Designing a nanobody against an actinomycete NYN domain protein

The target is a NYN domain-containing protein from Actinomycetota, and the binder is a nanobody of 116 residues. NYN domains belong to a family of proteins associated with RNA cleavage. Structures and outcomes here are computed, not measured: a structure prediction model built each complex, and its interface score was used to infer the effect of each sequence change. Whether any of these designs binds in reality is unknown.

The target sequence is: MPRRPARRAATPASQPPDASTQRTVLVDAENVRRSIWPNIPGDELVALSEDWAREHEVDVVVVFEREGETADEWLIREAARFSPYWLVTSDRELRELAGRGAERVIGGGSFARELLKRR

The starting nanobody is: QVQLQESGGGLVQAGGSLRLSCVASGRITSGDLMVWFRQAPGKERKFVAAIRDKYTRYAESVKGRFTISRDNAKNTVHLQMNSLKPEDTAVYYCHSVIIATMEQYWGKGTQVTVSS

Co-folded model of the target and the binder:
């Protein structure tokens, strides 16, 4: 059975361009939820991330493993499409492979603690 | 502008080896991301391996059998594929992301067919 599917930003191909640098925050879900004990349940991670994104006026994509594709693999393939973006993970190789083009890279534990402070 | 050209595909028996190459033209450096993907008939395109500088990542299904490497002098990325299996049959695509601009490029693909 598929886990919570990777979220992709809507493709607003016909939207007028604007000058804003609206960023998208790409979250390596397993890295974040396992960075803190007890582990954050997947559904809770999504809800907290979406609330956080609303407060900070950014978009968020919480990336889980899907059938046949890990979150890391998806991020390596897709992150560039979201530029400018932030990447949330503490995985050192993923930060180098998918995060070098990011505007900012945030650690999984740091993000988890930020999300949980709001409770 | 960047153009990517794959080569090295072909027909090989199970247990054999192939070496794929992706030659990049234009402004690509070792600091840019290079990725191999593959697509079997009727299936979604899947990640195989990535390299940037000295950092690499492999799909679990190829780990220990495939090796990605970069020849900076020739602006070429290789995929050494050993212990090939019929399930490795696919079109293999080279993909690049230019870090300075976040521009993305795809090659046209090269066919790998592994027979039993």
């Amino acid at each position: 059975m598929p886990r919570r599917p990777a979220r992709r930003a809507a493709t607003p191909a016909s939207q007028p361009p604007d000058a804003s640098t609206q960023r998208t925050v790409l979250v390596d879900a397993e890295n974040v939820r396992r960075s803190i004990w007890p582990n954050i349940p997947g559904d809770e991670l999504v809800a907290l991330s979406e609330d956080w994104a609303r407060e900070h006026e950014v978009d968020v994509v919480v990336v889980f493993e899907r059938e046949g594709e890990t979150a890391d693999e998806w991020l390596i393939r897709e992150a560039a499409r979201f530029s400018p973006y932030w990447l949330v993970t503490s995985d050192r190789e993923l930060r180098e492979l998918a995060g070098r083009g990011a505007e900012r890279v945030i650690g999984g534990g740091s993000f988890a603690r930020e999300l949980l402070k709001r409770r | 502008q960047v153009q990517l050209q794959e080569s090295g595909g072909g027909l090989v028996q199970a247990g054999g080896s192939l070496r794929l190459s992706c030659v990049a033209s234009g402004r690509i450096t070792s600091g840019d991301l290079m990725v191999w993907f593959r697509q079997a008939p009727g299936k979604e395109r899947k990640f195989v391996a990535a390299i940037r500088d000295k950092y690499t990542r492999y799909a679990e299904s190829v780990k220990g059998r495939f090796t990605i490497s970069r020849d900076n002098a020739k602006n070429t990325v290789h995929l050494q594929m050993n212990s090939l299996k019929p399930e490795d049959t696919a079109v293999y695509y080279c993909h690049s992301v230019i870090i300075a601009t976040m521009e993305q490029y795809w090659g046209k693909g090269t066919q790998v067919t592994v027979s039993s």

Residues are numbered sequentially along each chain, not by an antibody numbering scheme. In the starting model, the nanobody rests mainly on helical parts of the target, around D72 to A80 and R92 to R100, with S83 and G101 at the edge. This surface mixes greasy residues (I76, A80, L97) with acids (D72, E73, E93, E96) and arginines (R77, R92, R100). From the binder, CDR2 supplies R52, which pairs with E96 but also lies near the like-charged R100; Y55, against E96 and L97; and R57, which forms salt bridges with D72, D91 and E93. L33 in CDR1 packs on L97. In CDR3, V97, M102 and Q104 gather around A80, while I99 meets R100. Two framework residues join in, F37 on R77 and F47 on E73 and I76.

The first candidate carried one replacement, I to S at position 51 in CDR2. It comes out behind the starting design in the prediction, so the start remained the current lead. I51 has only a slight contact with the target's L97, and S51 has much the same. The contacts therefore do not account for the loss, though a small polar side chain is probably a poorer neighbor for leucine than a greasy one.

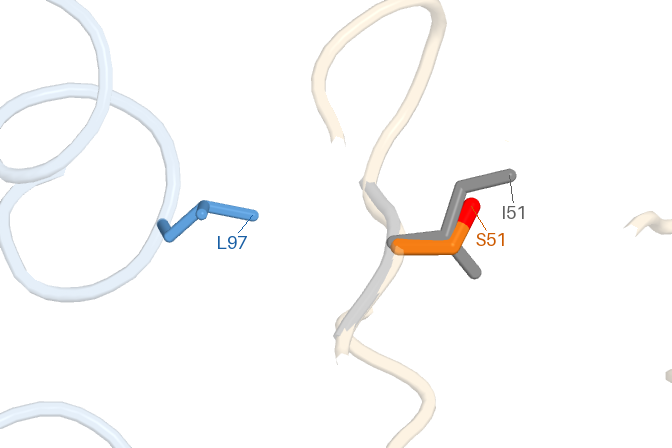
I to S at position 51, near L97 of the target, with the old side chain in gray, the new one in orange and the target's residue in blue. Only one of the repeated predictions is pictured each time, with dashes for its possible hydrogen bonds; the discussion ignores those that don't recur across predictions.

The next candidate combined R to K at position 52 in CDR2 with I to V at position 99 in CDR3. The pair is predicted to be strongly deleterious, and the lead did not change. R52 had paired with E96, by charge and by a hydrogen bond to its backbone, and I99 had packed on R100. With both replaced, the model no longer placed the complex with confidence. Each replacement is conservative, keeping the charge or the greasy character, so the size of the drop is hard to explain, and the two effects cannot be separated.

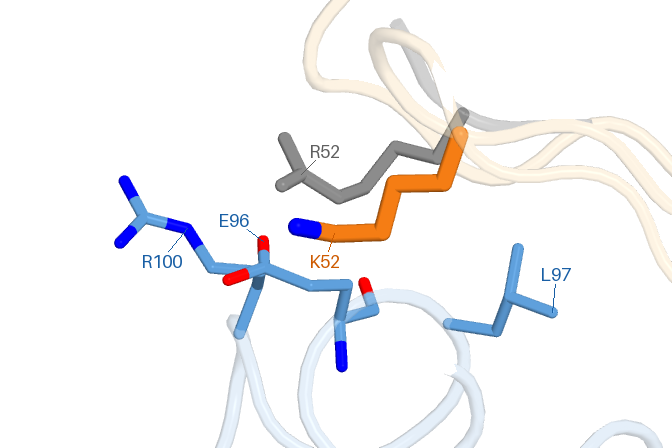
R to K at position 52, laid onto the earlier pose beside E96, L97 and R100 of the target.

Two CDR2 arginines were replaced together in the following candidate: R to I at position 52 and R to H at position 57. This pair is predicted to be beneficial, and the design became the current lead. The salt bridges from R52 to E96 and from R57 to D72, D91 and E93 disappeared. In their place I52 packed on E96, L97 and R100, and H57 kept a contact with I76. Nearby, the binder's D53 gained a salt bridge with R100, while Y55 lost its contact with L97. Removing a positive charge from beside R100 may have helped, but the share owed to each replacement is unknown.

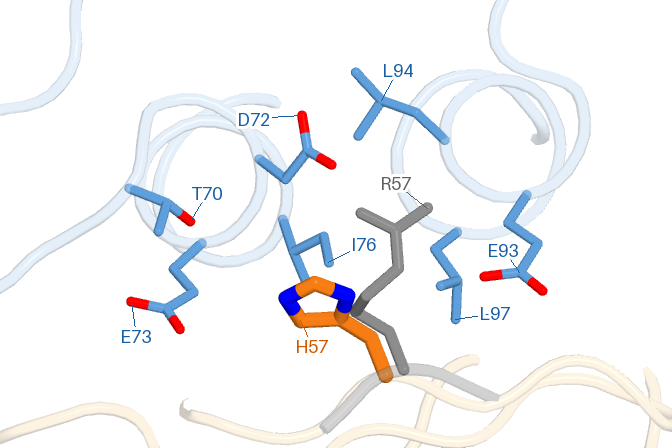
R to H at position 57, with D72, E73, I76, E93 and L97 among the target residues drawn.

D to G at position 53 in CDR2 was then joined with V to M at position 97 in CDR3. The candidate falls far behind the lead in the prediction and was set aside. D53 had held the salt bridge with R100, and V97 had packed on A80; afterwards the predicted pose was too uncertain to read. Glycine has no charge to offer R100, which may be part of the reason, but the larger methionine changed at the same time.

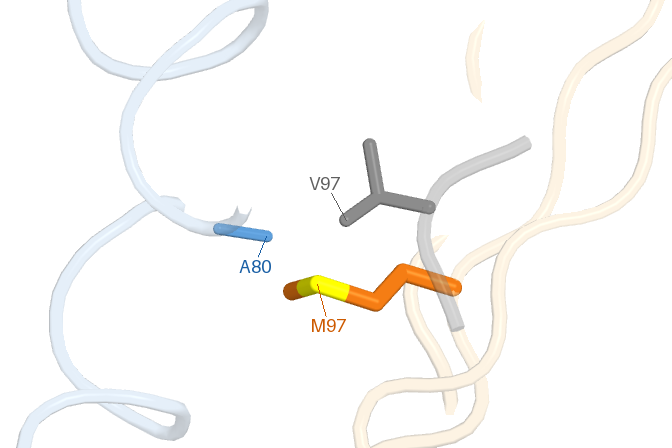
V to M at position 97, facing A80 of the target.

Two acids entered CDR3 in the next candidate, I to E at position 98 and Q to E at position 104. Together they are predicted to be beneficial, and both were carried forward in a new lead. Position 98 had no steady contact with the target before or after, and residue 104 stayed packed on A80. The contacts thus show no clear cause. Added negative charge may suit a surface that holds several arginines, but no new salt bridge appeared to confirm it.

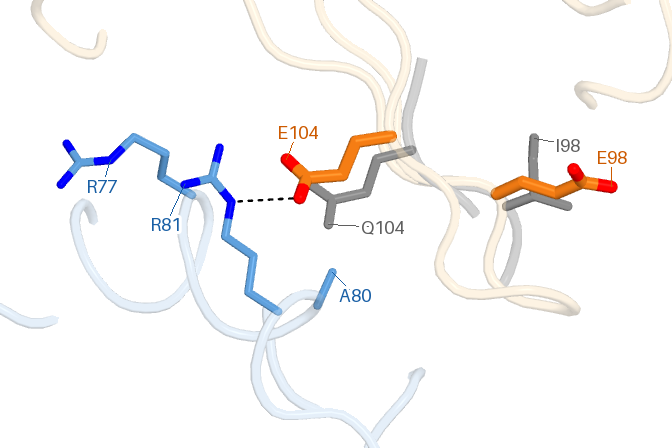
Q to E at position 104 and I to E at position 98, with R77, A80 and R81 of the target.

A to L at position 50 in CDR2 came next, alongside V to N at position 97. The prediction puts this candidate far behind, and the lead stood. A50 had lightly touched I76 and L97, and V97 had packed on A80; the new model gave no dependable placement for either. A bulkier residue at 50 and a polar one at 97 could each disturb a close, greasy contact, and the pair does not say which mattered.

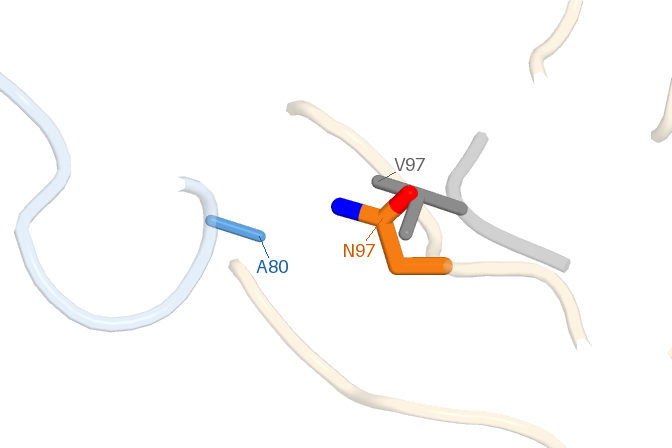
V to N at position 97, laid onto the earlier pose beside A80 of the target.

The following candidate held V to Y at position 35 in CDR1 and A to V at position 59 in CDR2. It is predicted to be severely deleterious, leaving the lead as it was. Both original residues made only light contacts, V35 with I76 and A59 with E73, yet confidence in the binding pose was lost. Both replacements add bulk, which may not be tolerated where space is limited, although neither was tested alone.

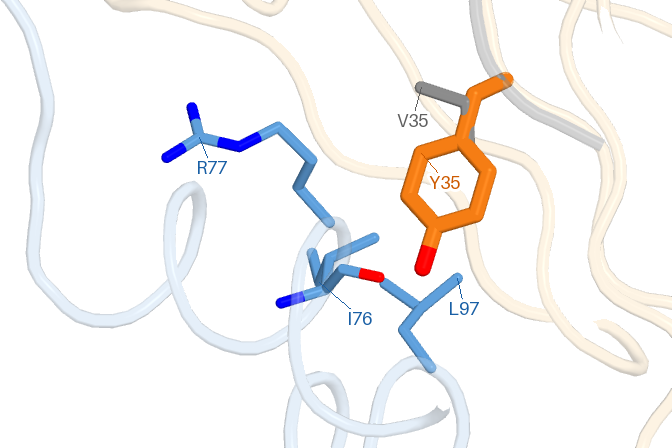
V to Y at position 35, laid onto the earlier pose near I76, R77 and L97 of the target.

H to I at position 57 was a lone replacement in CDR2. It comes out behind in the prediction, by a plain margin, and was not kept. H57 had packed on I76 alone, whereas I57 reached I76, E93 and L97. More contacts did not mean a better predicted interface. One likely reason is that isoleucine offers nothing polar to an area containing the acid E93.

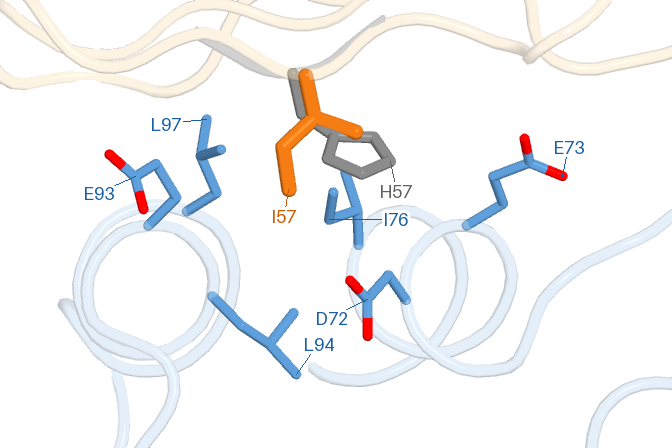
H to I at position 57, among D72, E73, I76, E93 and L97 of the target.

In CDR1, G to D at position 31 was paired with L to A at position 33. The candidate is predicted to be far worse than the lead, which was retained. G31 had lightly touched R100, and L33, which now packed on I76, was one of the greasy contacts near the middle of the site. The pose became unreliable once both had changed. Alanine leaves much less surface to cover I76, a plausible contributor, but the aspartate cannot be ruled out.

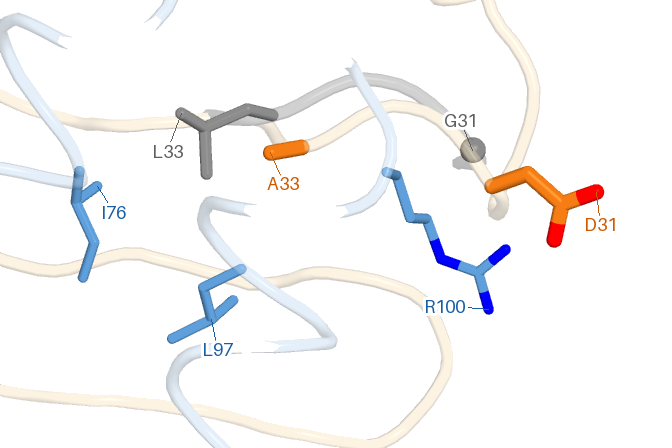
G to D at position 31 and L to A at position 33, with I76, L97 and R100 of the target.

H to W at position 95 in CDR3 was made alone. It comes out ahead in the prediction, and W95 became part of the current lead. H95 had no steady contact with the target, while W95 packed on R77, a residue that the binder's F37 also touches. Large aromatic rings often sit well against arginine, which probably explains the gain.

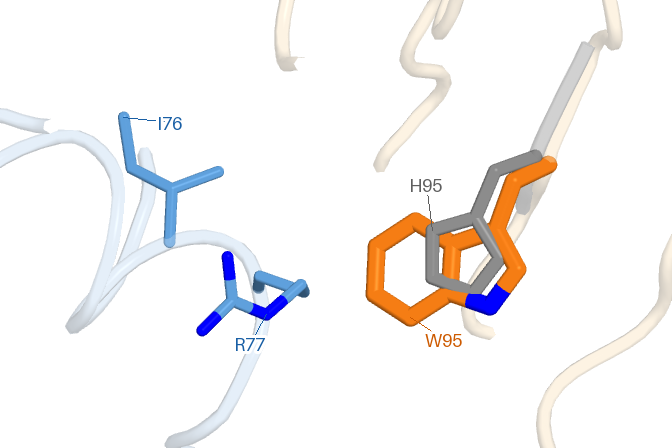
H to W at position 95, beside I76 and R77 of the target.

G to D at position 31 returned in the next candidate, now with I to Y at position 52. The result is predicted to be strongly deleterious, and the lead held. Y52 still packed on E96 and R100 but lost L97, and D31 made no steady contact. Elsewhere, the salt bridge from D53 to R100 was lost, as was the contact of M102 with G101, while Y55 gained L97. The lost salt bridge is a likely part of the cost, whichever replacement caused it.

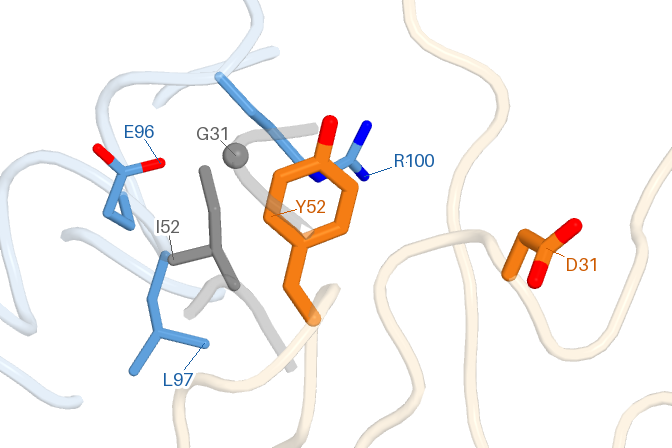
I to Y at position 52 and G to D at position 31, near E96, L97 and R100 of the target.

Y to D at position 55 in CDR2 was tested by itself. It is predicted to be far worse, and the lead kept its tyrosine. Y55 had packed on E93 and E96, and no confident placement remained for D55. An aspartate there would bring negative charge toward two glutamates while giving up the aromatic ring, so repulsion is a reasonable explanation.

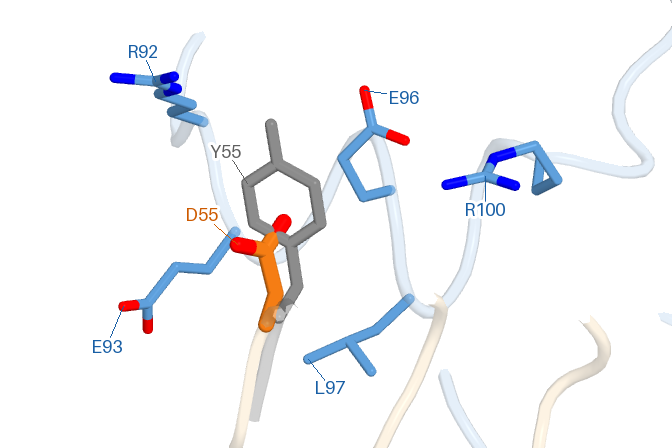
Y to D at position 55, laid onto the earlier pose among R92, E93, E96, L97 and R100 of the target.

Another candidate joined I to P at position 28 in CDR1 with V to T at position 97. It lands far behind the lead in the prediction and went no further. Residue 28 had no steady contact either way, but T97 lost the packing of V97 on A80. M102 also let go of G101, and H57 gained a contact with D72 that did not make up for it. Threonine is more polar than valine, which may weaken its fit to A80, though the proline could also have contributed.

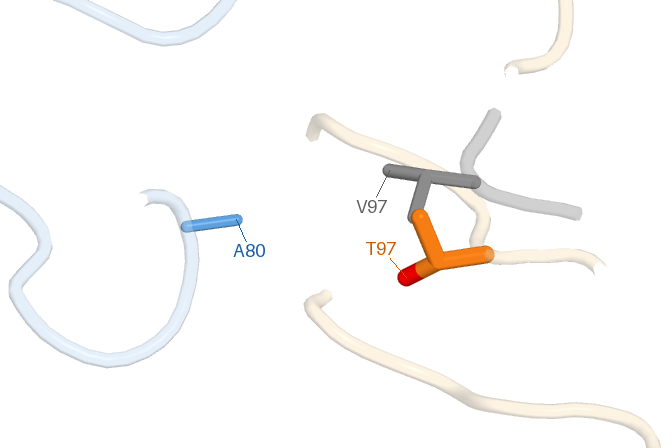
V to T at position 97, facing A80 of the target.

Position 51 changed again, this time alone, from I to Y. The replacement is predicted to be highly deleterious, and I51 stayed. Y51 touched L97 as lightly as I51 had, so the direct contacts do not explain the result. The larger, more polar side chain may be hard to accommodate at this spot.

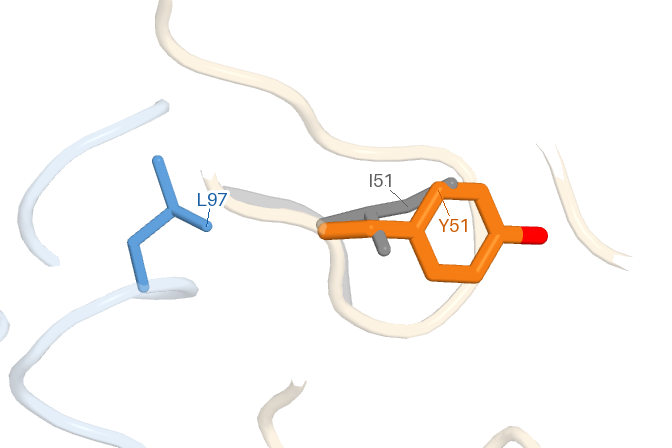
I to Y at position 51, near L97 of the target.

V to W at position 35 was combined with T to Y at position 56 in CDR2. This candidate, too, is predicted to be far worse, with no change of lead. V35 had brushed I76, and T56 had brushed E93 and L97; with two large aromatics in their place, the model found no convincing pose. Excess bulk is the simplest reading, without showing which position suffered more.

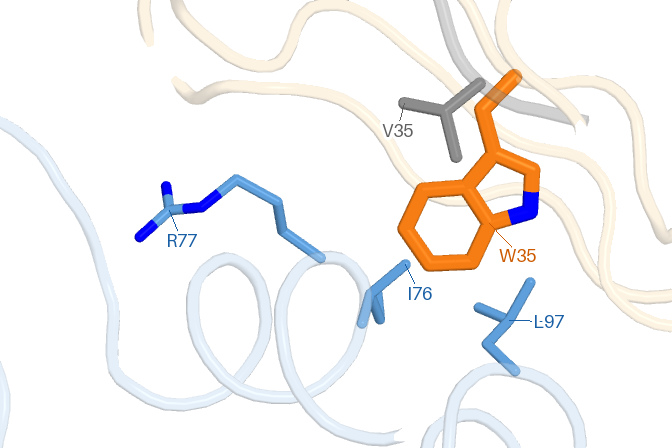
V to W at position 35, laid onto the earlier pose near I76, R77 and L97 of the target.

The next pair was L to T at position 33 and I to H at position 51. It comes out well behind in the prediction, and the lead was unchanged. L33 had packed on I76 and I51 had lightly met L97, but neither new residue could be placed with confidence. Both replacements swap a greasy side chain for a more polar one beside greasy target residues, a probable mismatch.

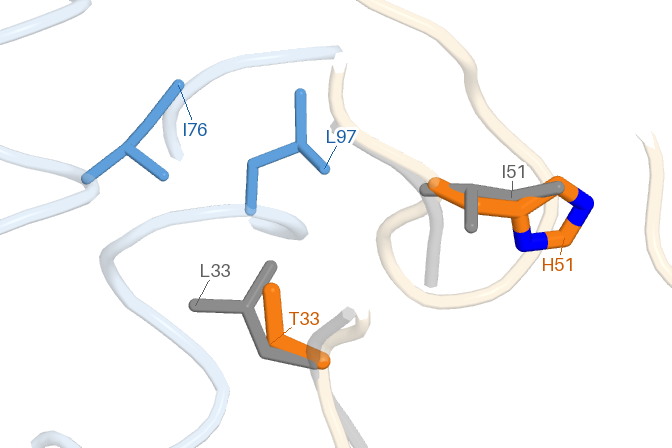
L to T at position 33 and I to H at position 51, laid onto the earlier pose beside I76 and L97 of the target.

The last candidate carried A to Q at position 50 and I to T at position 51. It is predicted to be strongly deleterious and was not adopted. A50 had lightly touched I76 and L97, and I51 had touched L97; the pose was no longer dependable after the change. Here again polarity was added next to greasy target residues, and the two effects remain entangled.

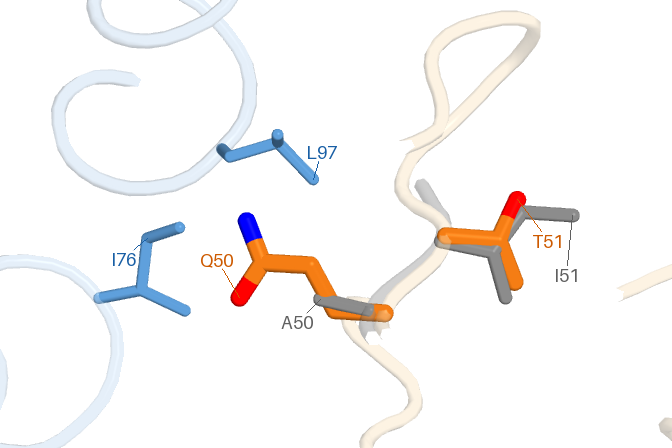
A to Q at position 50 and I to T at position 51, laid onto the earlier pose beside I76 and L97 of the target.

The overall best is therefore the design carrying I52, H57, W95, E98 and E104, which is predicted to be far better than the starting nanobody, with a confident interface.

The final sequence is: QVQLQESGGGLVQAGGSLRLSCVASGRITSGDLMVWFRQAPGKERKFVAAIIDKYTHYAESVKGRFTISRDNAKNTVHLQMNSLKPEDTAVYYCWSVEIATMEEYWGKGTQVTVSS

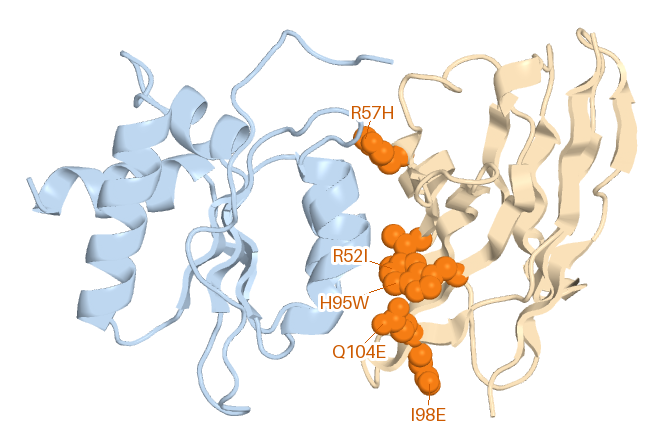
The whole final complex, with the target in pale blue, the binder in pale orange and the side chains that differ from the start as orange spheres.

What the predictions favor against this target is a greasy and aromatic core with a few well-placed charges. Around I76 and L97, they favor keeping L33 and I51 greasy. Serine and tyrosine at 51 each lost ground alone, while the polar or smaller choices at 33 were tried only in pairs. Positions 35 and 50 are best left small, since every larger residue there came with a steep predicted loss, though always beside a second replacement. Near A80, valine at 97 is the safest choice: methionine, asparagine and threonine all accompanied large losses, again in pairs.

Toward R100, the favored arrangement is isoleucine at 52 with aspartate at 53 free to form its salt bridge. At 55, an aromatic residue suits the surface beside E93 and E96, and an acid should be avoided. At 57, histidine is favored over isoleucine, even though isoleucine makes more contacts. Tryptophan at 95 has the clearest support of the gains, because it was tested alone and found a partner in R77. The glutamates at 98 and 104 are favored only as a pair, for reasons the contacts leave open. The broader lesson is that matching the character of each patch counted for more in these predictions than adding bulk or contacts.